Scientist: The target is a TetR family transcriptional regulator C-terminal domain-containing protein from Streptomyces.

Target sequence: MAHYLAGAVDDDRDTCIARYELFLEVARRPHLRPALDAWGDAQRRAFAVELAAAGADDPEGDAAHLLTLLNGLILEQLAAPEPDFERTRLRPAIERYLVGPGSGGAM

Starting minibinder: PSLYEEIKEIFPDRRRLYYALKFLIIVYVETGNEEEVEEFLEELKEEDEELYEELKEKFEEAKERVKRRQ

Predicted complex (target, then binder):
């Protein structure tokens, strides 16, 4: 997951920017919402499958929370790029969520 | 207004339009709505054949990725 997201930001930066611009336009253009929602749901479900295989007790909830966190990190990186985004930001964020004191030991 | 014309309104710059349409290709292909892509590519071809050729290539790539997942 982290490697894929870092590649999208680093190698396809302008497409990432357009993605977030389109998601914001949904508020003003409701006919775009179903396709964007369906795509977002597919991404979340795919991530939840990975989390379930890793032993998460609440893979659907974990996927939703992690993707929200990761979208925030991606927006920060798009605005102010730093080197080693995957190693210094993405991987630590995922690891802290999955292994941190509040996670209940899910893997 | 067509989807293509609406996206042009949001992204009037040619470079930004390219990236927006590229992302929408991914969205529509992965959600089973390839017909929407075919429609806006026909409109694009009439206005900007070079951009059409680039995005048609991305469309074929996206379709192949979905096929491999099955």
């Amino acid at each position: 997951m982290a490697h894929y997201l870092a590649g999208a930001v680093d190698d396809d930066r302008d497409t990432c920017i357009a993605r977030y611009e389109l998601f914001l336009e949904v508020a003003r253009r409701p006919h775009l919402r179903p396709a964007l929602d369906a795509w977002g749901d597919a991404q979340r479900r795919a991530f939840a499958v990975e989390l379930a295989a890793a032993g998460a007790d609440d893979p659907e909830g974990d996927a939703a929370h992690l993707l929200t966190l990761l979208n925030g990190l991606i927006l920060e990186q798009l605005a102010a790029p730093e080197p080693d985004f995957e190693r210094t930001r993405l991987r630590p964020a995922i690891e802290r969520y999955l292994v941190g004191p509040g996670s209940g030991g899910a893997m | 207004p067509s989807l293509y014309e609406e996206i042009k309104e949001i992204f009037p710059d040619r470079r930004r339009l390219y990236y927006a349409l590229k992302f929408l290709i991914i969205v529509y292909v992965e959600t089973g709505n390839e017909e929407e892509v075919e429609e806006f590519l026909e409109e694009l071809k009439e206005e900007d054949e070079e951009l059409y050729e680039e995005l048609k290539e991305k469309f074929e790539e996206a379709k192949e990725r979905v096929k491999r997942r099955q």

All structures and outcomes here are computed predictions, not measurements.

The first variant combines L3W, E6Y, F11E and V27F. Binder Leu3 grazes target Leu32, Glu6 bonds with target Arg29 and His31, Phe11 rests on target Ala18, Glu21 and Leu22, and Val27 meets target Ala35, Leu36 and Trp39. What happens?

Colleague: Predicted binding is greatly reduced, and no reliable pose emerges. Charge at position 11 or bulk at 27 may disrupt nonpolar packing, but the effects cannot be separated.

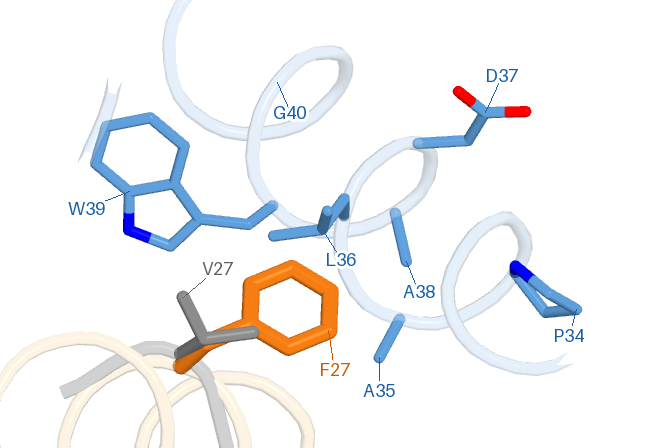
V27F overlaid on the earlier pose near target Ala35, Leu36 and Trp39, with the old side chain gray, the new one orange and target residues blue. Each close-up shows one of several predicted models, with close polar atoms joined by dashes; only those that persist from model to model count as bonds in the text.

Scientist: What about S2I? Ser2, in the binder's opening loop, has no lasting target contact.

Colleague: Predicted binding is essentially unchanged. Isoleucine finds no steady partner either, so the starting design remains our template.

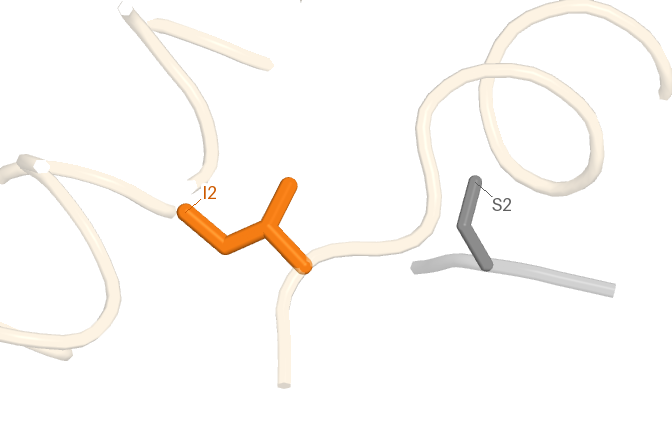
S2I, with the old binder overlaid on the new pose.

Scientist: And I10V, F23L and E30K? Binder Ile10 lies against target Glu25 and Arg29, Phe23 against target Arg19, Leu22, Phe23 and Trp39, and Glu30 hydrogen-bonds to target Trp39 and Gln43.

Colleague: This is expected to be a much weaker binder, with no dependable placement. Shrinking two packing residues while changing a hydrogen-bond acceptor into a donor probably removes too much support.

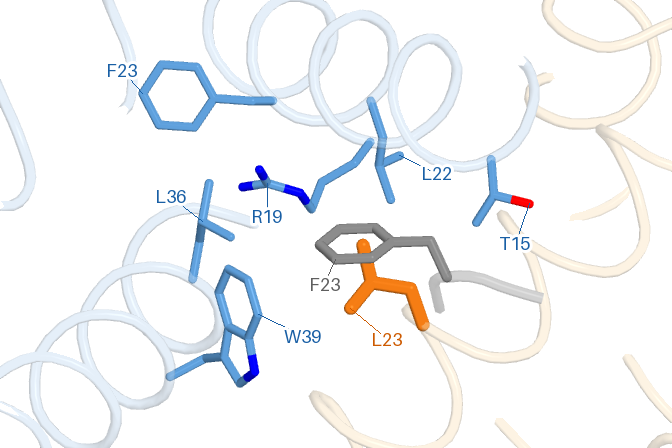
F23L among target Arg19, Leu22, Phe23 and Trp39.

Scientist: Next come L3E, E6F, I10V and I26V. Binder Leu3 and Ile26 brush target Leu32 and Trp39 respectively, while binder Glu6 and Ile10 both meet target Arg29.

Colleague: The set is predicted to destabilize the complex severely, leaving the pose uncertain. Phenylalanine cannot keep Glu6's salt bridge, which may contribute.

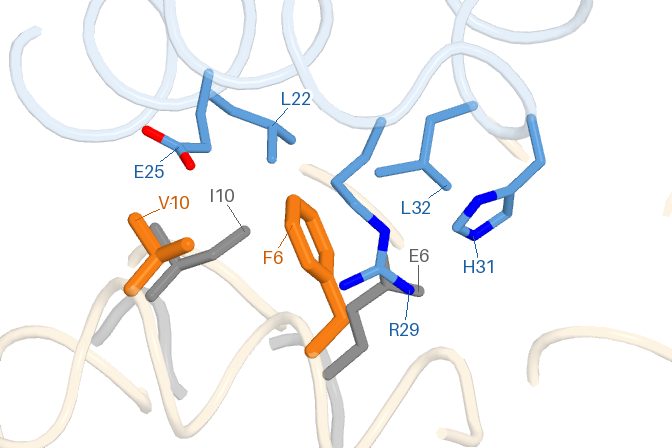
E6F and I10V near target Glu25, Arg29 and His31.

Scientist: How about E6T, A20L and K22Y? Binder Glu6 pairs with target Arg29, Ala20 skims target Ala18 and Leu22, and Lys22 forms a salt bridge with target Asp12.

Colleague: Predicted binding falls sharply. With no trustworthy pose, lost salt bridges and crowding at position 20 are only possible explanations.

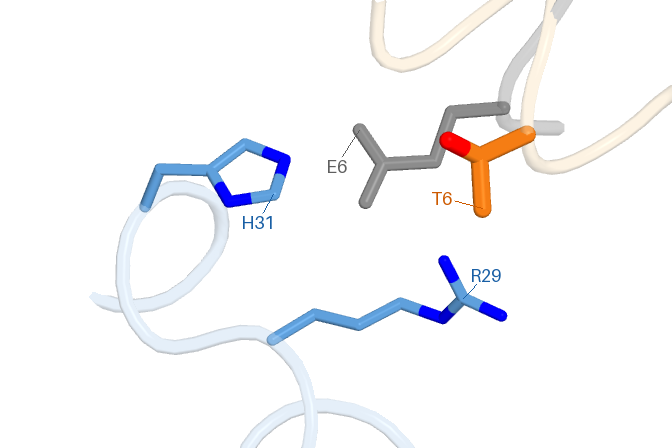
E6T overlaid on the earlier pose beside target Arg29 and His31.

Scientist: What of S2I, E6D and R14K? Of these binder residues, only Glu6 on helix 1 steadily engages the target, at Arg29 and His31.

Colleague: Predicted binding is improved, and this becomes the template. Asp6 keeps the salt bridge and hydrogen bond with a shorter side chain, perhaps at less cost in flexibility. Binder Leu3 gains target Leu32, while Phe11 loses target Ala18. S2I alone is neutral, but no single replacement can take the credit.

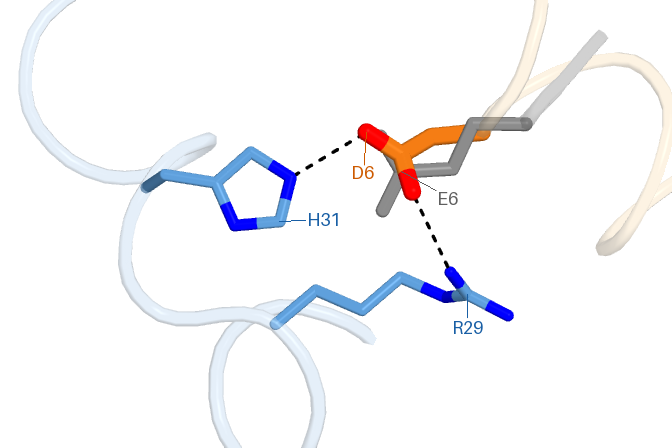
E6D beside target Arg29 and His31.

Scientist: Now I7M, R15E, E36A and E47D. Binder Ile7 just reaches target Leu22 and Leu32, and the other three have no steady target contact in this template.

Colleague: This is expected to be a stronger binder, so all four carry forward. Met7 settles against target Leu22, plausibly helped by its longer, flexible chain, and binder Ile2 takes over target Leu32 from Leu3. The gain belongs to the group, and comes despite Glu15 sitting near the like-charged target Asp14 and binder Asp6 losing its salt bridge.

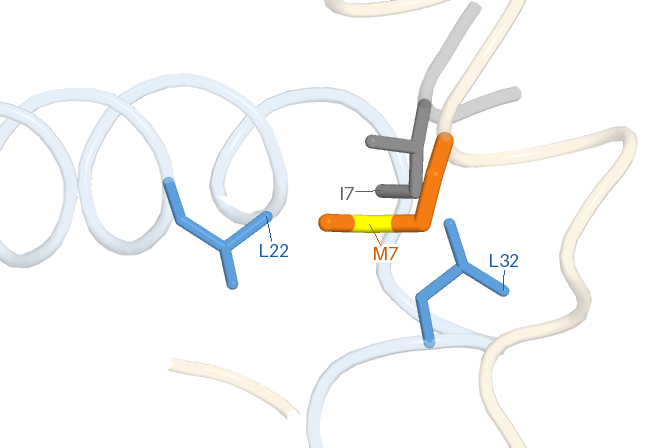
I7M with target Leu22 and Leu32.

Scientist: What does D13G do? Asp13 sits in a binder loop, without a regular target partner.

Colleague: Predicted binding stays about level, and the template is kept. Binder Asp6 regains its bridge to target Arg29 and Phe11 regains target Ala18, without evident benefit.

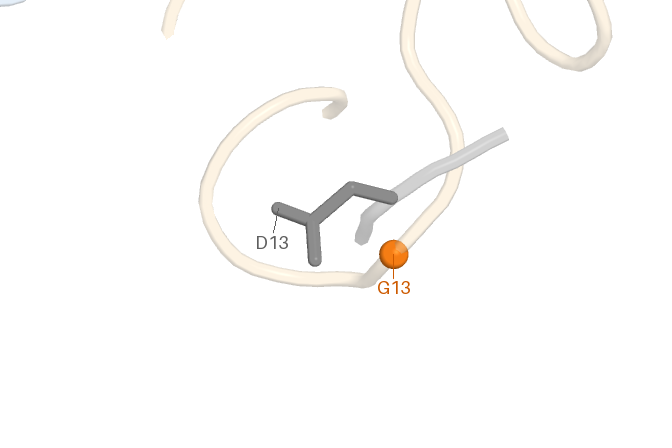
D13G in the binder.

Scientist: Consider I2S, D6E and K58E. Binder Ile2 covers target Leu32 and Ala35, while Asp6 and Lys58 currently hold no steady contact.

Colleague: A much weaker binder is expected. Glu6 recovers its bonds to target Arg29 and His31, but Ser2 lets go. Those polar bonds apparently cannot make up for the lost hydrophobic packing, though the replacements are not isolated.

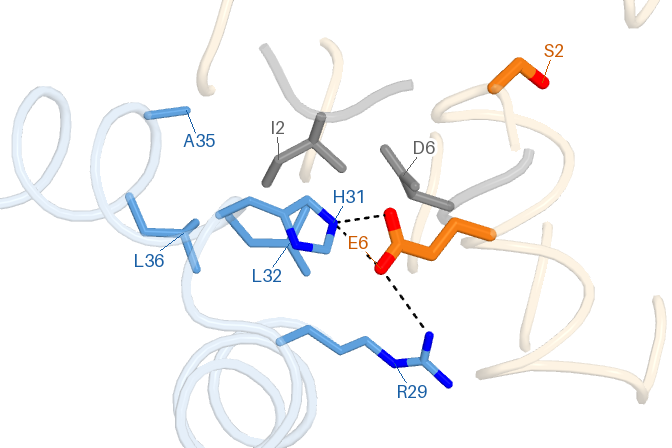
D6E and I2S near target Arg29, His31, Leu32 and Ala35.

Scientist: And I2T, R16S and I26F? Besides Ile2 on that patch, these change binder Arg16, which bridges target Asp14 and Glu21, and Ile26, which grazes target Trp39.

Colleague: Together they are predicted to destabilize the complex greatly. Phe26 leans on Trp39, but Thr2 and Ser16 hold nothing steadily, and binder Glu30 loses its hydrogen bond to Trp39. The losses probably outweigh the new aromatic contact.

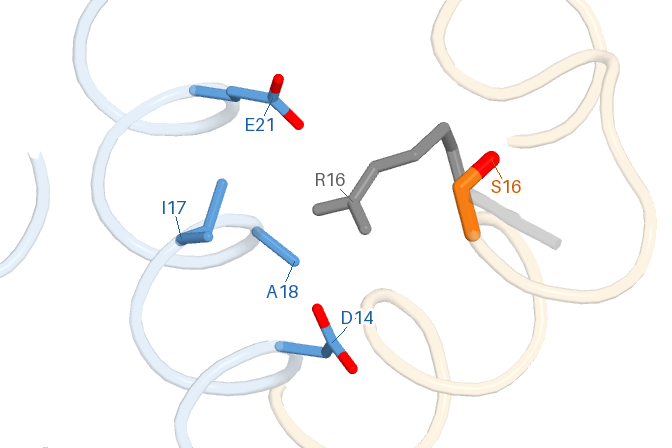
R16S near target Asp14 and Glu21.

Scientist: What about L17N alone? Leu17, on binder helix 2, has no persistent target contact.

Colleague: Predicted binding is strongly reduced. Asn17 also stays off the target, and binder Ile2 loses target Leu32, although Asp6 and Glu30 gain contacts. These changes explain little; leucine may support the binder's own fold.

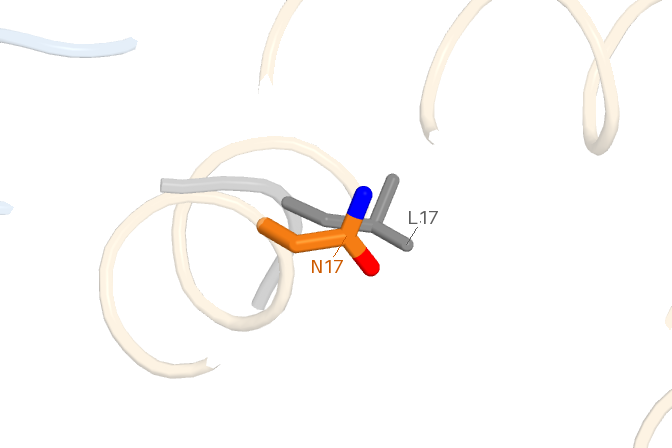
L17N in the binder.

Scientist: Take I2F, F11K and E30V. Binder Ile2 touches target Leu32 and Ala35, Phe11 touches target Glu21 and Leu22, and Glu30 bonds to target Trp39 and Gln43.

Colleague: That variant is expected to bind far more weakly. The pose shifts, Phe2 finds no steady partner, Lys11 pairs with Glu21, and Val30 rests on Trp39 without the hydrogen bonds. A new salt bridge seems poor compensation for what is lost.

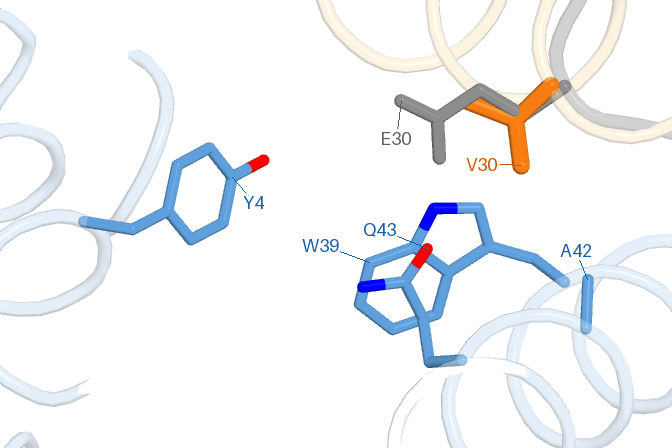
E30V near target Trp39 and Gln43.

Scientist: And E35A? Glu35, on binder helix 3, makes no steady target contact.

Colleague: Predicted binding is much the same, so the template stands. Alanine makes none either, suggesting the interface does not need this charge.

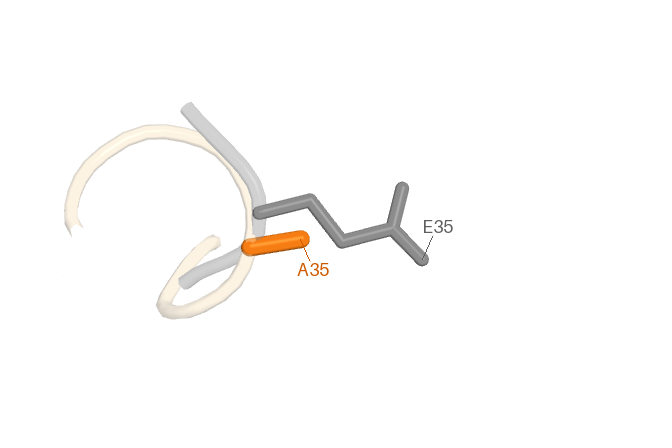
E35A in the binder.

Scientist: What happens with A20G? Ala20, on binder helix 2, lightly touches target Ala18.

Colleague: It is predicted to stabilize the complex and joins the template. Gly20 still only grazes Ala18, but binder Phe11 now packs there too. Glycine usually costs helix stability, yet removing the methyl group may let the surfaces sit closer.

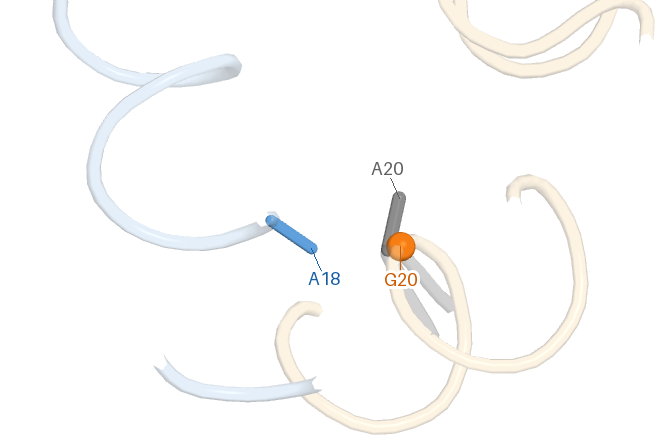
A20G beside target Ala18.

Scientist: How does I10S fare? Binder Ile10 lies along target Glu25 and Arg29.

Colleague: Predicted binding drops steeply. Ser10 hydrogen-bonds to both, but binder Ile2 loses target Leu32, Ala35 and Leu36. Charged side chains have nonpolar stems, and isoleucine's fit against them may position helix 1.

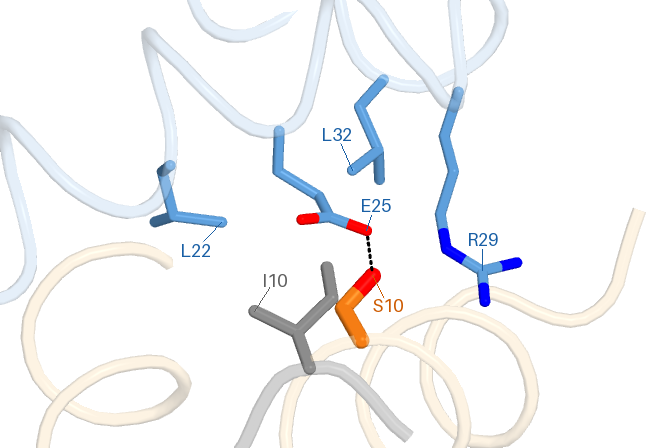
I10S near target Glu25 and Arg29.

Scientist: And G20M, where binder Gly20 just brushes target Ala18?

Colleague: It is expected to be a far weaker binder. Met20 presses on target Ala18 and Leu22, the pose shifts, and binder Ile2 loses its patch, despite new contacts elsewhere. Methionine probably acts as a wedge, consistent with glycine outperforming alanine.

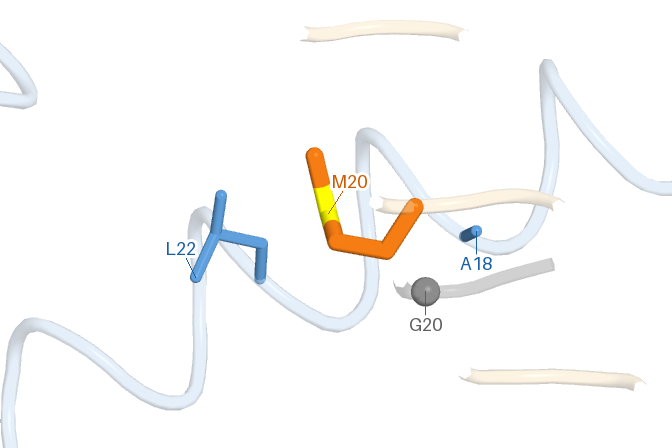
G20M with target Ala18 and Leu22.

Scientist: What about E9D? Glu9, on binder helix 1, forms a salt bridge with target Arg29.

Colleague: Predicted binding is about unchanged, and the template keeps Glu9. Asp9 scarcely reaches Arg29, so that bridge seems to contribute little.

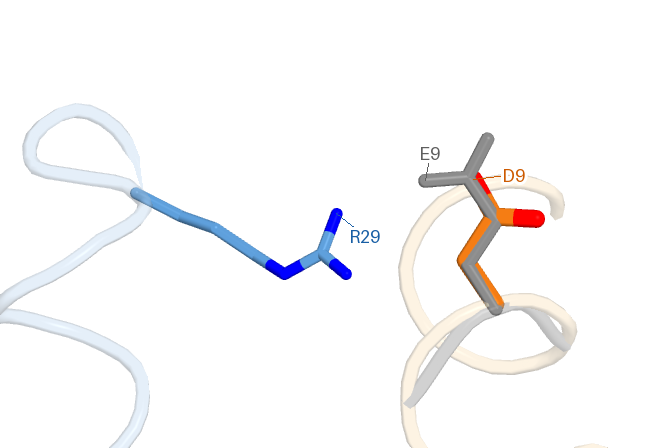
E9D beside target Arg29.

Scientist: And P1F? Pro1, at the binder's tip, makes glancing contact with target His31.

Colleague: This is predicted to destabilize the complex considerably. Phe1 gains no steady contact, and neighboring Ile2 leaves target Leu32, Ala35 and Leu36. Proline's rigidity may help place it.

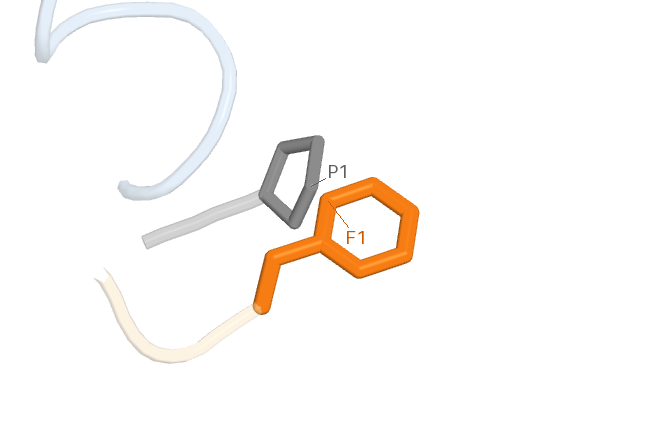
P1F, with the old binder overlaid on the new pose.

Scientist: What of D6E, M7I and I10F? Binder Asp6 now hydrogen-bonds to target His31 and touches target Leu32, Met7 meets target Leu22, and Ile10 meets target Glu25 and Arg29.

Colleague: Predicted binding is greatly reduced. Glu6 keeps His31, Ile7 loses Leu22, and Phe10 lies on target Glu21, Leu22 and Glu25. Binder Ile2 loses target Ala35 and Leu36, so the combination may unsettle the start of the chain.

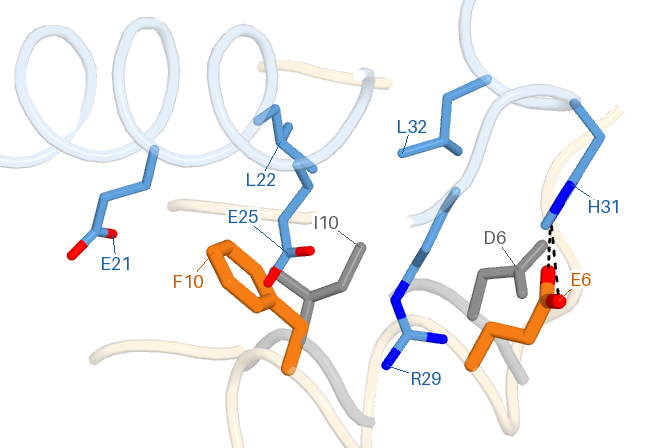
I10F and D6E near target Glu21, Leu22, Glu25 and His31.

Scientist: Which design is best overall?

Colleague: The template carrying S2I, E6D, I7M, R14K, R15E, A20G, E36A and E47D. It is expected to be a much stronger binder than the start, and its interface is modelled with confidence.

Its sequence: PILYEDMKEIFPDKERLYYGLKFLIIVYVETGNEEAVEEFLEELKEDDEELYEELKEKFEEAKERVKRRQ

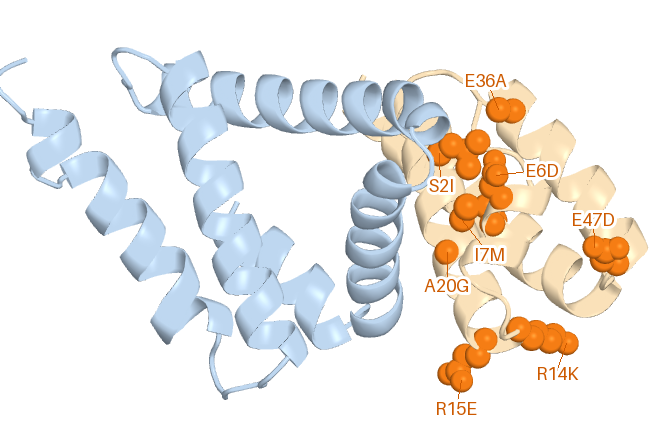
The final complex, with the target pale blue, the binder pale orange and side chains that differ from the start as orange spheres.

Scientist: So what does this target want from a binder?

Colleague: The predictions favor well-fitted hydrophobic packing along its helices. Binder Ile2 covers target Leu32, Ala35 and Leu36, a contact that appears only alongside other replacements and erodes in many variants with weaker predicted binding. Binder Met7, Phe11 and Phe23 surround target Leu22, while binder Phe23, Val27 and Thr31 meet target Trp39. Position 10 favors isoleucine against target Glu25 and Arg29, and position 20 favors glycine facing target Ala18.

Around that core, the favored design pairs binder Asp6 with target His31, Arg16 with target Asp14 and Glu21, Lys22 with target Asp12, and Glu30 with target Trp39 and Gln43. Most interface positions change only in groups, if at all, so their individual needs remain inferences.

The predictions argue against bulk at position 20, trading nonpolar packing for polar bonds, and casually replacing binder Pro1 or Leu17, which seem to matter despite hardly meeting the target.